# Designing a minibinder for adenylate kinase

How can a small protein grip a surface where nonpolar side chains lie among charged ones? It must cover the former without leaving the latter buried and unpaired. That was the problem posed by this site on adenylate kinase from the Bacteroidota/Chlorobiota group.

Target sequence: MNLVLFGPPGAGKGTQAQSVCVEYGLVHLSTGNLFRAHISNETPLGKEVKSILDAGELVPDSIVLNMVKEELQKPAFQKGVVFDGFPRTVAQAEGLQDVMKEVNTSIDAFIMLDVPNDVLVQRLLSRGEGRSDDTEEKIQHRLDVYQKETTPVKGYYESKGTVYSILGIGTVEEVFSRIQSVIDSL

Starting minibinder, 69 residues: MEELIEKIRRIIKAYVQFADDVDEDPAYSILDEVEERVKGGGEEEFIKIFLEEVEEYNPDLAEFLRRIL

Modelled complex:
């Protein structure tokens, strides 16, 4: 079973991803953790990224897709995966489809945490480190950027009939229970 | 100095391509604020102060920048 978990800043996505992995025996795949590890361990892929950045270039999606492909070949992923923070673009989503096909599987569901905008703003304001320059306007801009990035990716998975929106209001346990209802229906 | 700042922007852009624990705009704001505060200083002092500020915002981004810079 292979899932993509998606949610705006302040939605509690990381907590839910971890709970899903524990409950269903899935492995959490964080592209951020992979990328940081490749840089820290100076792997061939990590060195390639540094070389690209030193040359004044942008890092191509093929590098993140190769990291994901290499990771998915590990035996721990036999029961499946929860992708967290990836894909973030339609190009990455298309590349991920190709990667999953190469390993003889597919994405079963794109699960989106849906939290009202005003709730997210209040959560993010209360999380501020007491910085006076954290304003509602700056927070709203971050949420607008998230929405602009998410809309095309959501459309890609909607065309496949695999998008499930989950109300992200309530306790951690209440939100998890809604996610379980979706997963158990697959 | 301009080359260093542009390199840092590319590193941040690369980081958010893989990780969703950082938004570009807050990271760029820290960069702009440190640039203004350290105006006329050397690159070594700039990097030190910038990384200290990033550490408070997101320790993983700070370590990532440390490894690349």
């Amino acid at each position: 079973m292979n899932l993509v978990l998606f949610g705006p800043p302040g939605a509690g996505k990381g907590t839910q991803a971890q709970s899903v992995c524990v409950e269903y025996g899935l492995v959490h795949l964080s592209t951020g953790n992979l990328f940081r590890a490749h840089i820290s361990n100076e792997t061939p892929l990590g060195k390639e990224v540094k070389s690209i950045l030193d040359a004044g270039e942008l890092v191509p999606d093929s590098i993140v897709l190769n990291m994901v492909k290499e990771e998915l070949q590990k035996p721990a992923f036999q029961k499946g995966v929860v992708f967290d923070g990836f894909p973030r673009t339609v190009a990455q989503a298309e590349g991920l489809q190709d990667v999953m096909k190469e390993v003889n599987t597919s994405i079963d569901a794109f699960i989106m945490l849906d939290v009202p905008n005003d709730v997210l703003v209040q959560r993010l304001l209360s999380r501020g480190e007491g910085r006076s320059d954290d304003t509602e306007e700056k927070i709203q801009h971050r949420l607008d950027v998230y929405q602009k990035e998410t809309t095309p990716v959501k459309g890609y998975y909607e065309s496949k009939g695999t998008v499930y929106s989950i109300l992200g209001i309530g306790t951690v346990e209440e939100v998890f229970s809604r996610i379980q209802s979706v997963i158990d229906s697959l | 100095m301009e080359e260093l700042i542009e390199k840092i922007r590319r590193i941040i852009k690369a980081y958010v391509q893989f990780a969703d624990d950082v938004d570009e705009d807050p990271a760029y704001s820290i960069l702009d604020e440190v640039e203004e505060r350290v105006k006329g200083g050397g690159e070594e002092e700039f990097i030190k102060i910038f990384l200290e500020e990033v550490e408070e915002y997101n320790p993983d981004l700070a370590e990532f920048l440390r490894r690349i810079l």

All structures and binding effects here came from computation, not from experiment. Each variant was made from, and compared with, the best design so far, called the parent.

## 1. Q17L

Binder Q17, in helix 1, hydrogen-bonded to the backbone of target V59. With Q17L, the binder likely ranked below the parent. No reliable pose emerged, so the reason is uncertain: leucine cannot make that bond, and its branched shape may also have fitted poorly.

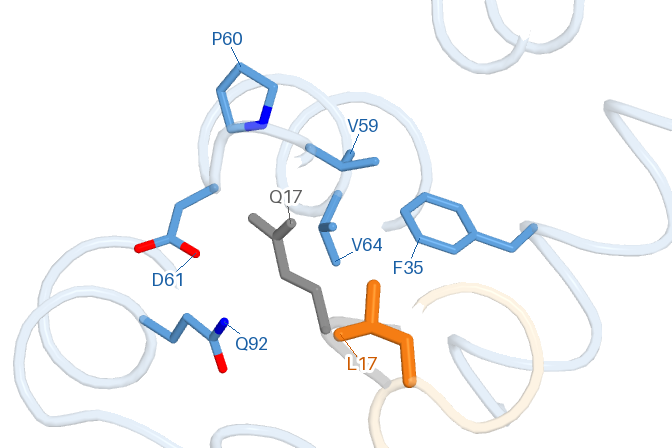
Q17L near target V59, P60 and V64, with the old side chain gray, the new one orange and target residues blue. Here and below, any dashes link polar atoms that lie close in one sampled model; the text follows the consensus of the predictions, so the two can differ.

## 2. Y15L

Binder Y15, in helix 1, lay against target R36 and hydrogen-bonded to it. Compared with the parent, Y15L showed no appreciable change in predicted affinity and was not kept. Leucine packed against target F35 and R36, suggesting that nonpolar contact could stand in for the hydrogen bond.

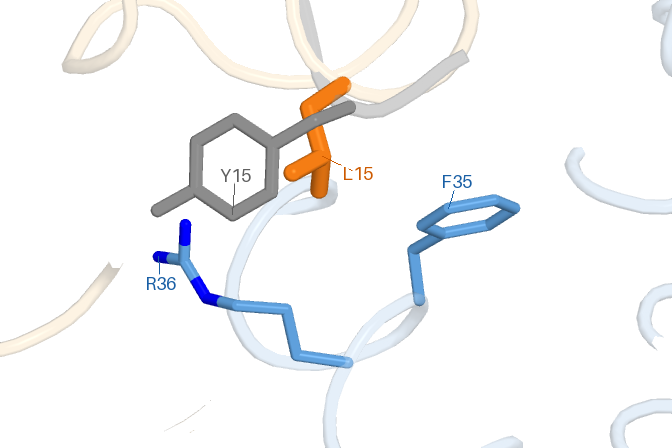
Y15L beside target F35 and R36.

## 3. F64V

Binder F64, in helix 4, rested on target F35 and I39. Modeling suggested that F64V gained affinity, and it became the parent. Valine touched target F35 and R36, while binder Y15 reached F35 and binder D60 formed a salt bridge with R36. The smaller side chain may have let its neighbors settle closer.

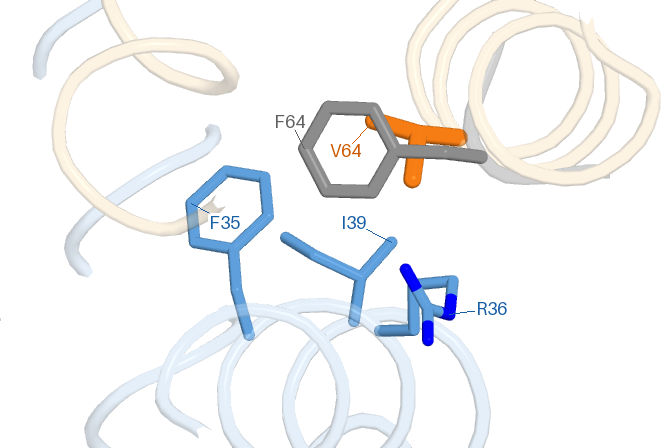
F64V with target F35, R36 and I39.

## 4. R10F

Binder R10, in helix 1, hydrogen-bonded to the backbone of target L53 and contacted G56. The R10F variant's affinity probably stayed level, and the parent was retained. The ring lay across target G56, E57 and L58, perhaps making up for the lost bond.

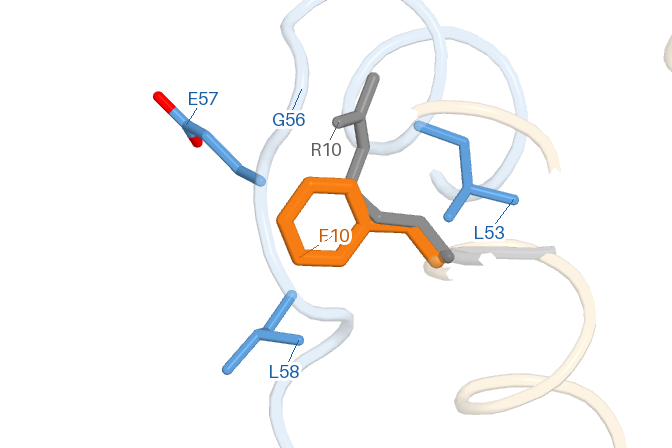
R10F with target L53, G56, E57 and L58.

## 5. Y15E

In the parent, binder Y15 packed against target F35 and R36 and hydrogen-bonded to the latter. Y15E appeared unfavorable to predicted binding and was dropped. Glutamate still touched F35 and formed a salt bridge with R36, but no longer packed against it. Since leucine had been tolerated, nonpolar bulk seemed more useful here than charge pairing.

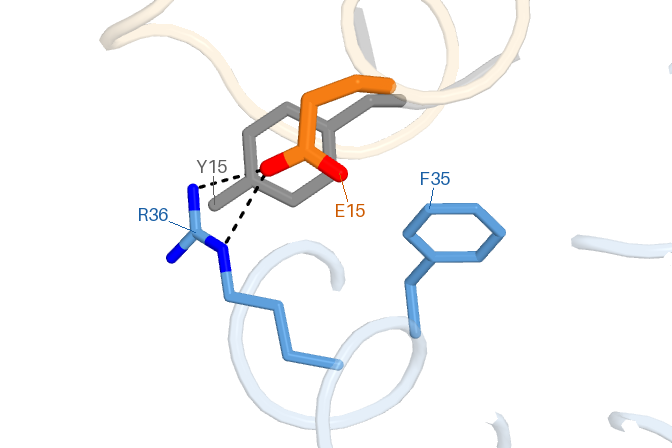
Y15E next to target F35 and R36.

## 6. K7R

Binder K7, in helix 1, lay against target D54 in a salt bridge. With K7R, the binder likely fell below the parent. Arginine kept the bridge but not the packing, and binder R10, K13 and Y15 lost contacts while others appeared elsewhere. The broader charged group may have shifted the helix.

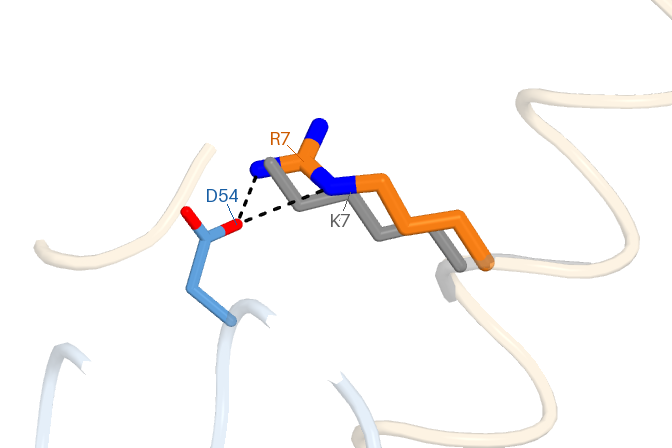
K7R at target D54, with the old binder laid onto the new pose.

## 7. E63K

Binder E63, in helix 4, only grazed target S40. Relative to the parent, E63K showed a gain in predicted affinity and was carried forward. Lysine found no lasting partner. Binder F18 gained contact with target I63, but binder D60 lost its bridge to target R36, so the contacts offered no clear explanation.

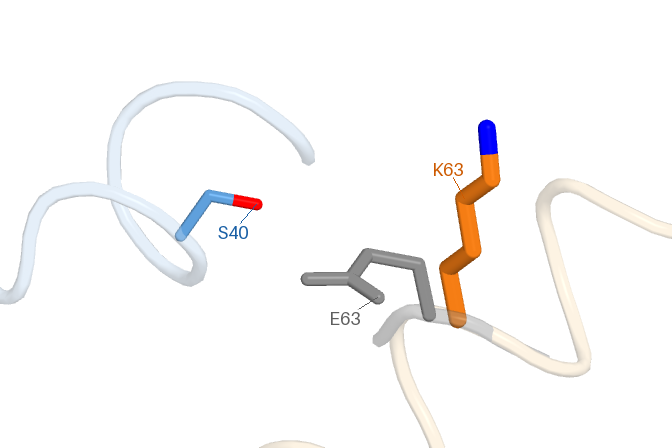
E63K near target S40.

## 8. Q17M and I68D

Binder Q17 hydrogen-bonded to target V59 and, through its backbone, to R88; binder I68, in helix 4, lay on target I39 and L53. Modeling suggested a large loss of affinity, and the pair was discarded. No dependable pose was found. Placing a carboxylate against nonpolar residues was plausibly costly, but this variant could not separate the two substitutions.

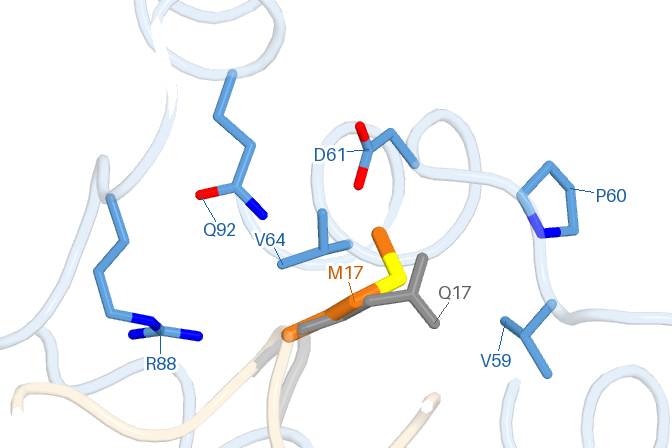
Q17M near target V59, P60 and R88, with the variant laid onto the earlier design's pose.

## 9. A19E and R67V

Binder A19, in a loop, lightly brushed target G32, R36 and R88, while binder R67, in helix 4, packed against target I39 and S40. This variant's affinity probably sank far below the parent's. Glutamate formed a salt bridge with target R36, and valine touched I39 and E42. Binder Y15 lost its hydrogen bond to R36, perhaps through competition with the glutamate, though either substitution could have caused the decline.

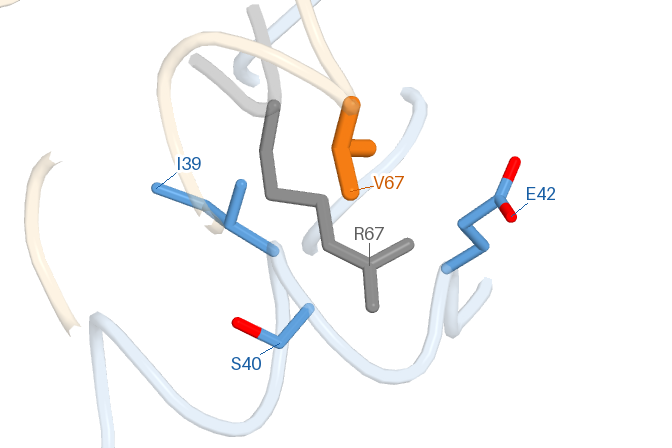
R67V with target I39, S40 and E42.

## 10. R10N

Binder R10 now spanned target G56, E57 and L58 while hydrogen-bonding to the L53 backbone. R10N seemed strongly unfavorable to predicted binding and was set aside. Asparagine bonded to the backbone of G56 and packed only against L58. Given that phenylalanine had been tolerated, covering this target loop probably required a large side chain.

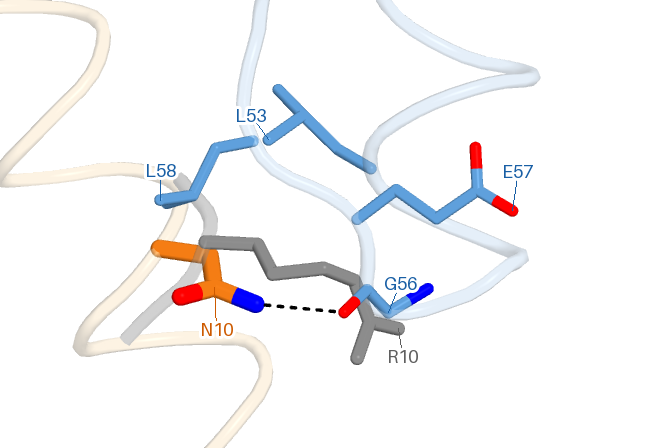
R10N beside target L53, G56, E57 and L58.

## 11. V16W

Binder V16, in helix 1, made a backbone hydrogen bond to target R88. With V16W, the binder likely ranked far below the parent. The complex could not be modeled with confidence, but tryptophan may have been too bulky for so close an approach.

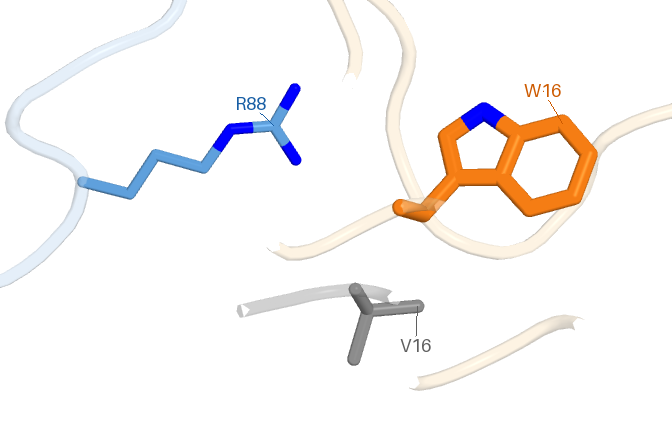
V16W near target R88.

## 12. D21Q and R67Y

Binder D21, in a loop, made only marginal contact with target R36, and binder R67 lay on target I39 and S40. Against the parent, the pair showed a loss of predicted affinity and was not adopted. Glutamine reached target G7 and P9, tyrosine kept the arginine's packing, and binder Y15 lost its hydrogen bond to target R36. Each substitution removed a charge, and their effects could not be separated.

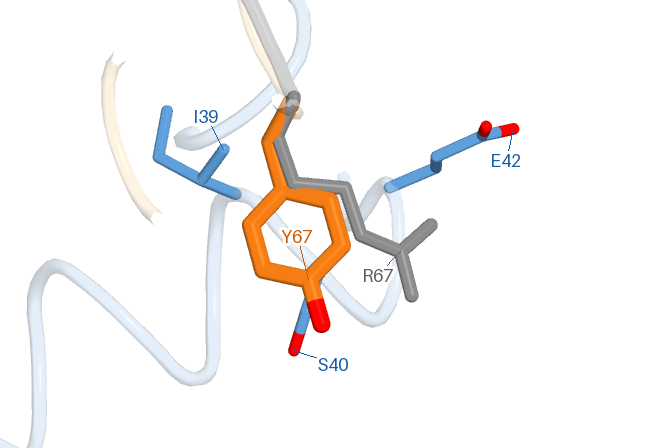
R67Y with target I39, S40 and E42.

## 13. P26E and K63M

Binder P26, in helix 2, scarcely reached target D133, and binder K63 had no stable partner. Modeling suggested that the binder gained affinity with this pair, which gave the next parent. Glutamate formed a salt bridge with target K138, despite sitting near the like-charged D133, and methionine packed against target R36 and S40. Either new interaction, or both, could have helped.

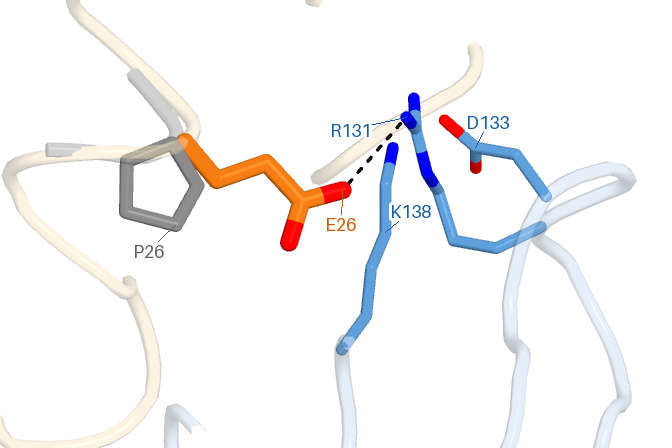
P26E among target R131, D133 and K138.

## 14. I68L

Binder I68 rested on target I39 and L53. The I68L variant's affinity probably rose above the parent's, and it was kept. Leucine packed against target I39 and K50, with a backbone hydrogen bond to K50. Binder V64 also reached target I39, and binder E26 paired with target R142. Moving the side chain's branch point may have seated helix 4 better.

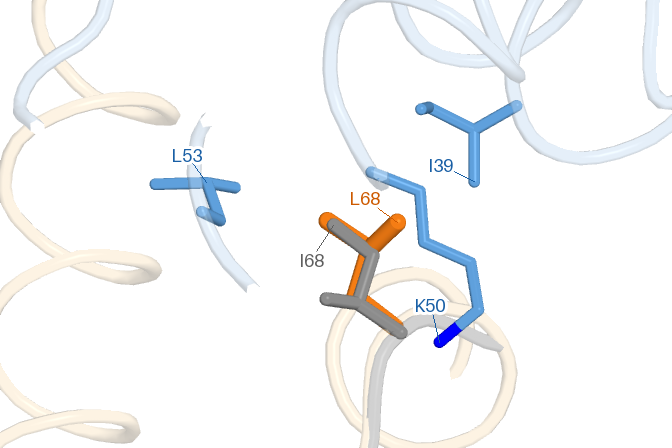
I68L with target I39, K50 and L53.

## 15. Q17M and R67K

Binder Q17 packed against target V59 and bonded to its backbone. Binder R67 lay on target I39 and S40, bonded to the S40 backbone and formed a salt bridge with E42. Together, the substitutions seemed inconsequential for predicted binding, so the parent stood.

Both hydrogen bonds disappeared, but methionine packed against target V59 and P60, and lysine preserved the packing and bridge. Flexible methionine may fit where leucine had not. This also cast suspicion on I68D in variant 8, although the parents differed.

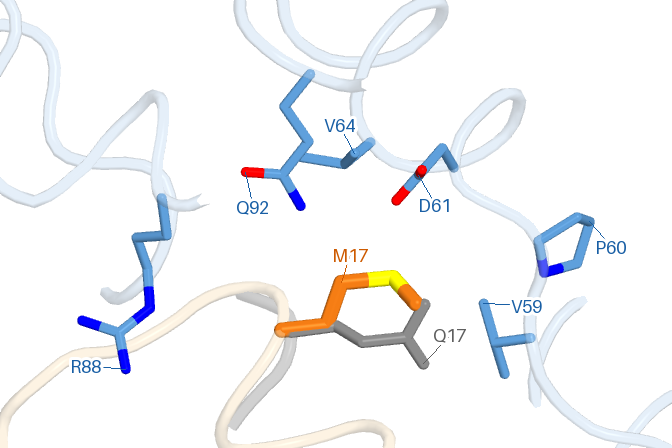
Q17M near target V59, P60 and V64.

## 16. F18M and R67K

Binder F18, in helix 1, nestled among target F35, V59, I63, V64 and M67, its backbone bonding to T31 and G32. Binder R67 still contacted target I39, S40 and E42. With both substitutions, the binder likely ranked alongside the parent, which was retained. Methionine kept the backbone bonds and the packing on F35, I63 and V64, while lysine again paired with E42. An aromatic ring was apparently not essential in this pocket.

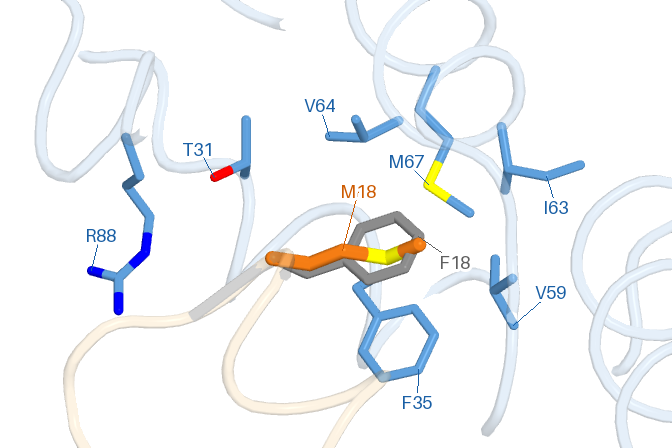
F18M among target F35, V59, I63, V64 and M67.

## 17. L68M

Binder L68 packed against target I39 and K50, with a backbone bond to K50. Compared with the parent, L68M showed essentially no change in predicted affinity and was not kept. Methionine added contact with target L53 but lost the backbone bond, perhaps an even trade.

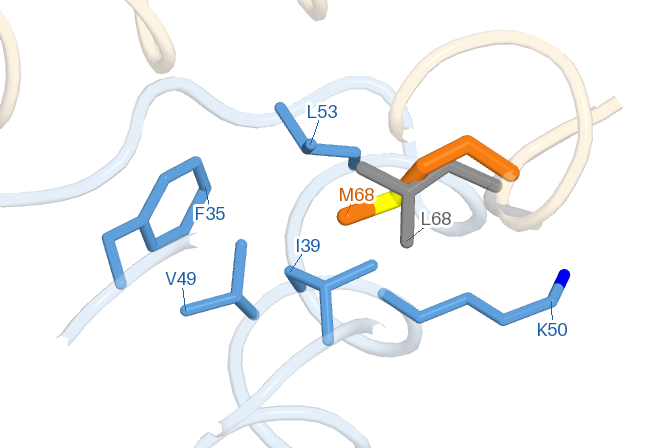
L68M with target I39, K50 and L53.

## What the predictions favored

Variant 14 was the best design overall, carrying P26E, E63M (by way of lysine), F64V and I68L. It was predicted to bind far better than the starting design, with a confidently modeled interface.

Final sequence: MEELIEKIRRIIKAYVQFADDVDEDEAYSILDEVEERVKGGGEEEFIKIFLEEVEEYNPDLAMVLRRLL

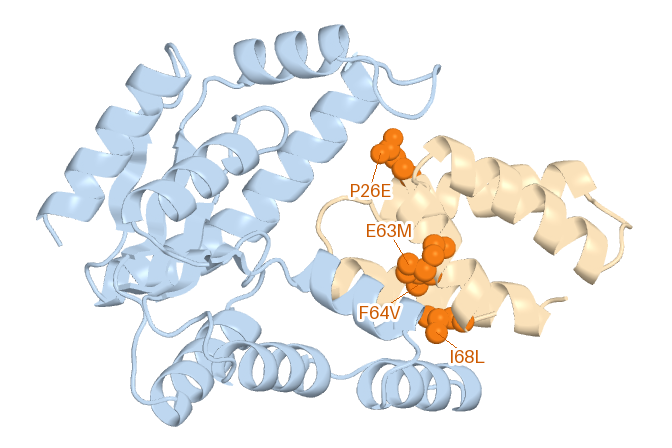
The final complex, with the target pale blue, the binder pale orange and side chains that differ from the start as orange spheres.

The predictions favored a nonpolar center, with binder helices 1 and 4 covering target F35, I39, V59 and their neighbors. On the binder, this meant phenylalanine or methionine at 18, tyrosine or leucine at 15, valine rather than phenylalanine at 64, and leucine or methionine at 68. Position 10 suited a large side chain, and 17 accepted glutamine or, alongside R67K, methionine.

Around that center, the models favored complementary charges: binder K7 with target D54, binder D60 with target R36, and arginine or lysine at binder position 67 with target E42. Binder E26 and M63 helped as a pair.

The binder substitutions to avoid were arginine at 7, asparagine at 10, glutamate at 15, tryptophan at 16, leucine at 17 and probably aspartate at 68, along with the pairs A19E/R67V and D21Q/R67Y. A new salt bridge did not guarantee better predicted binding, particularly where it replaced close packing.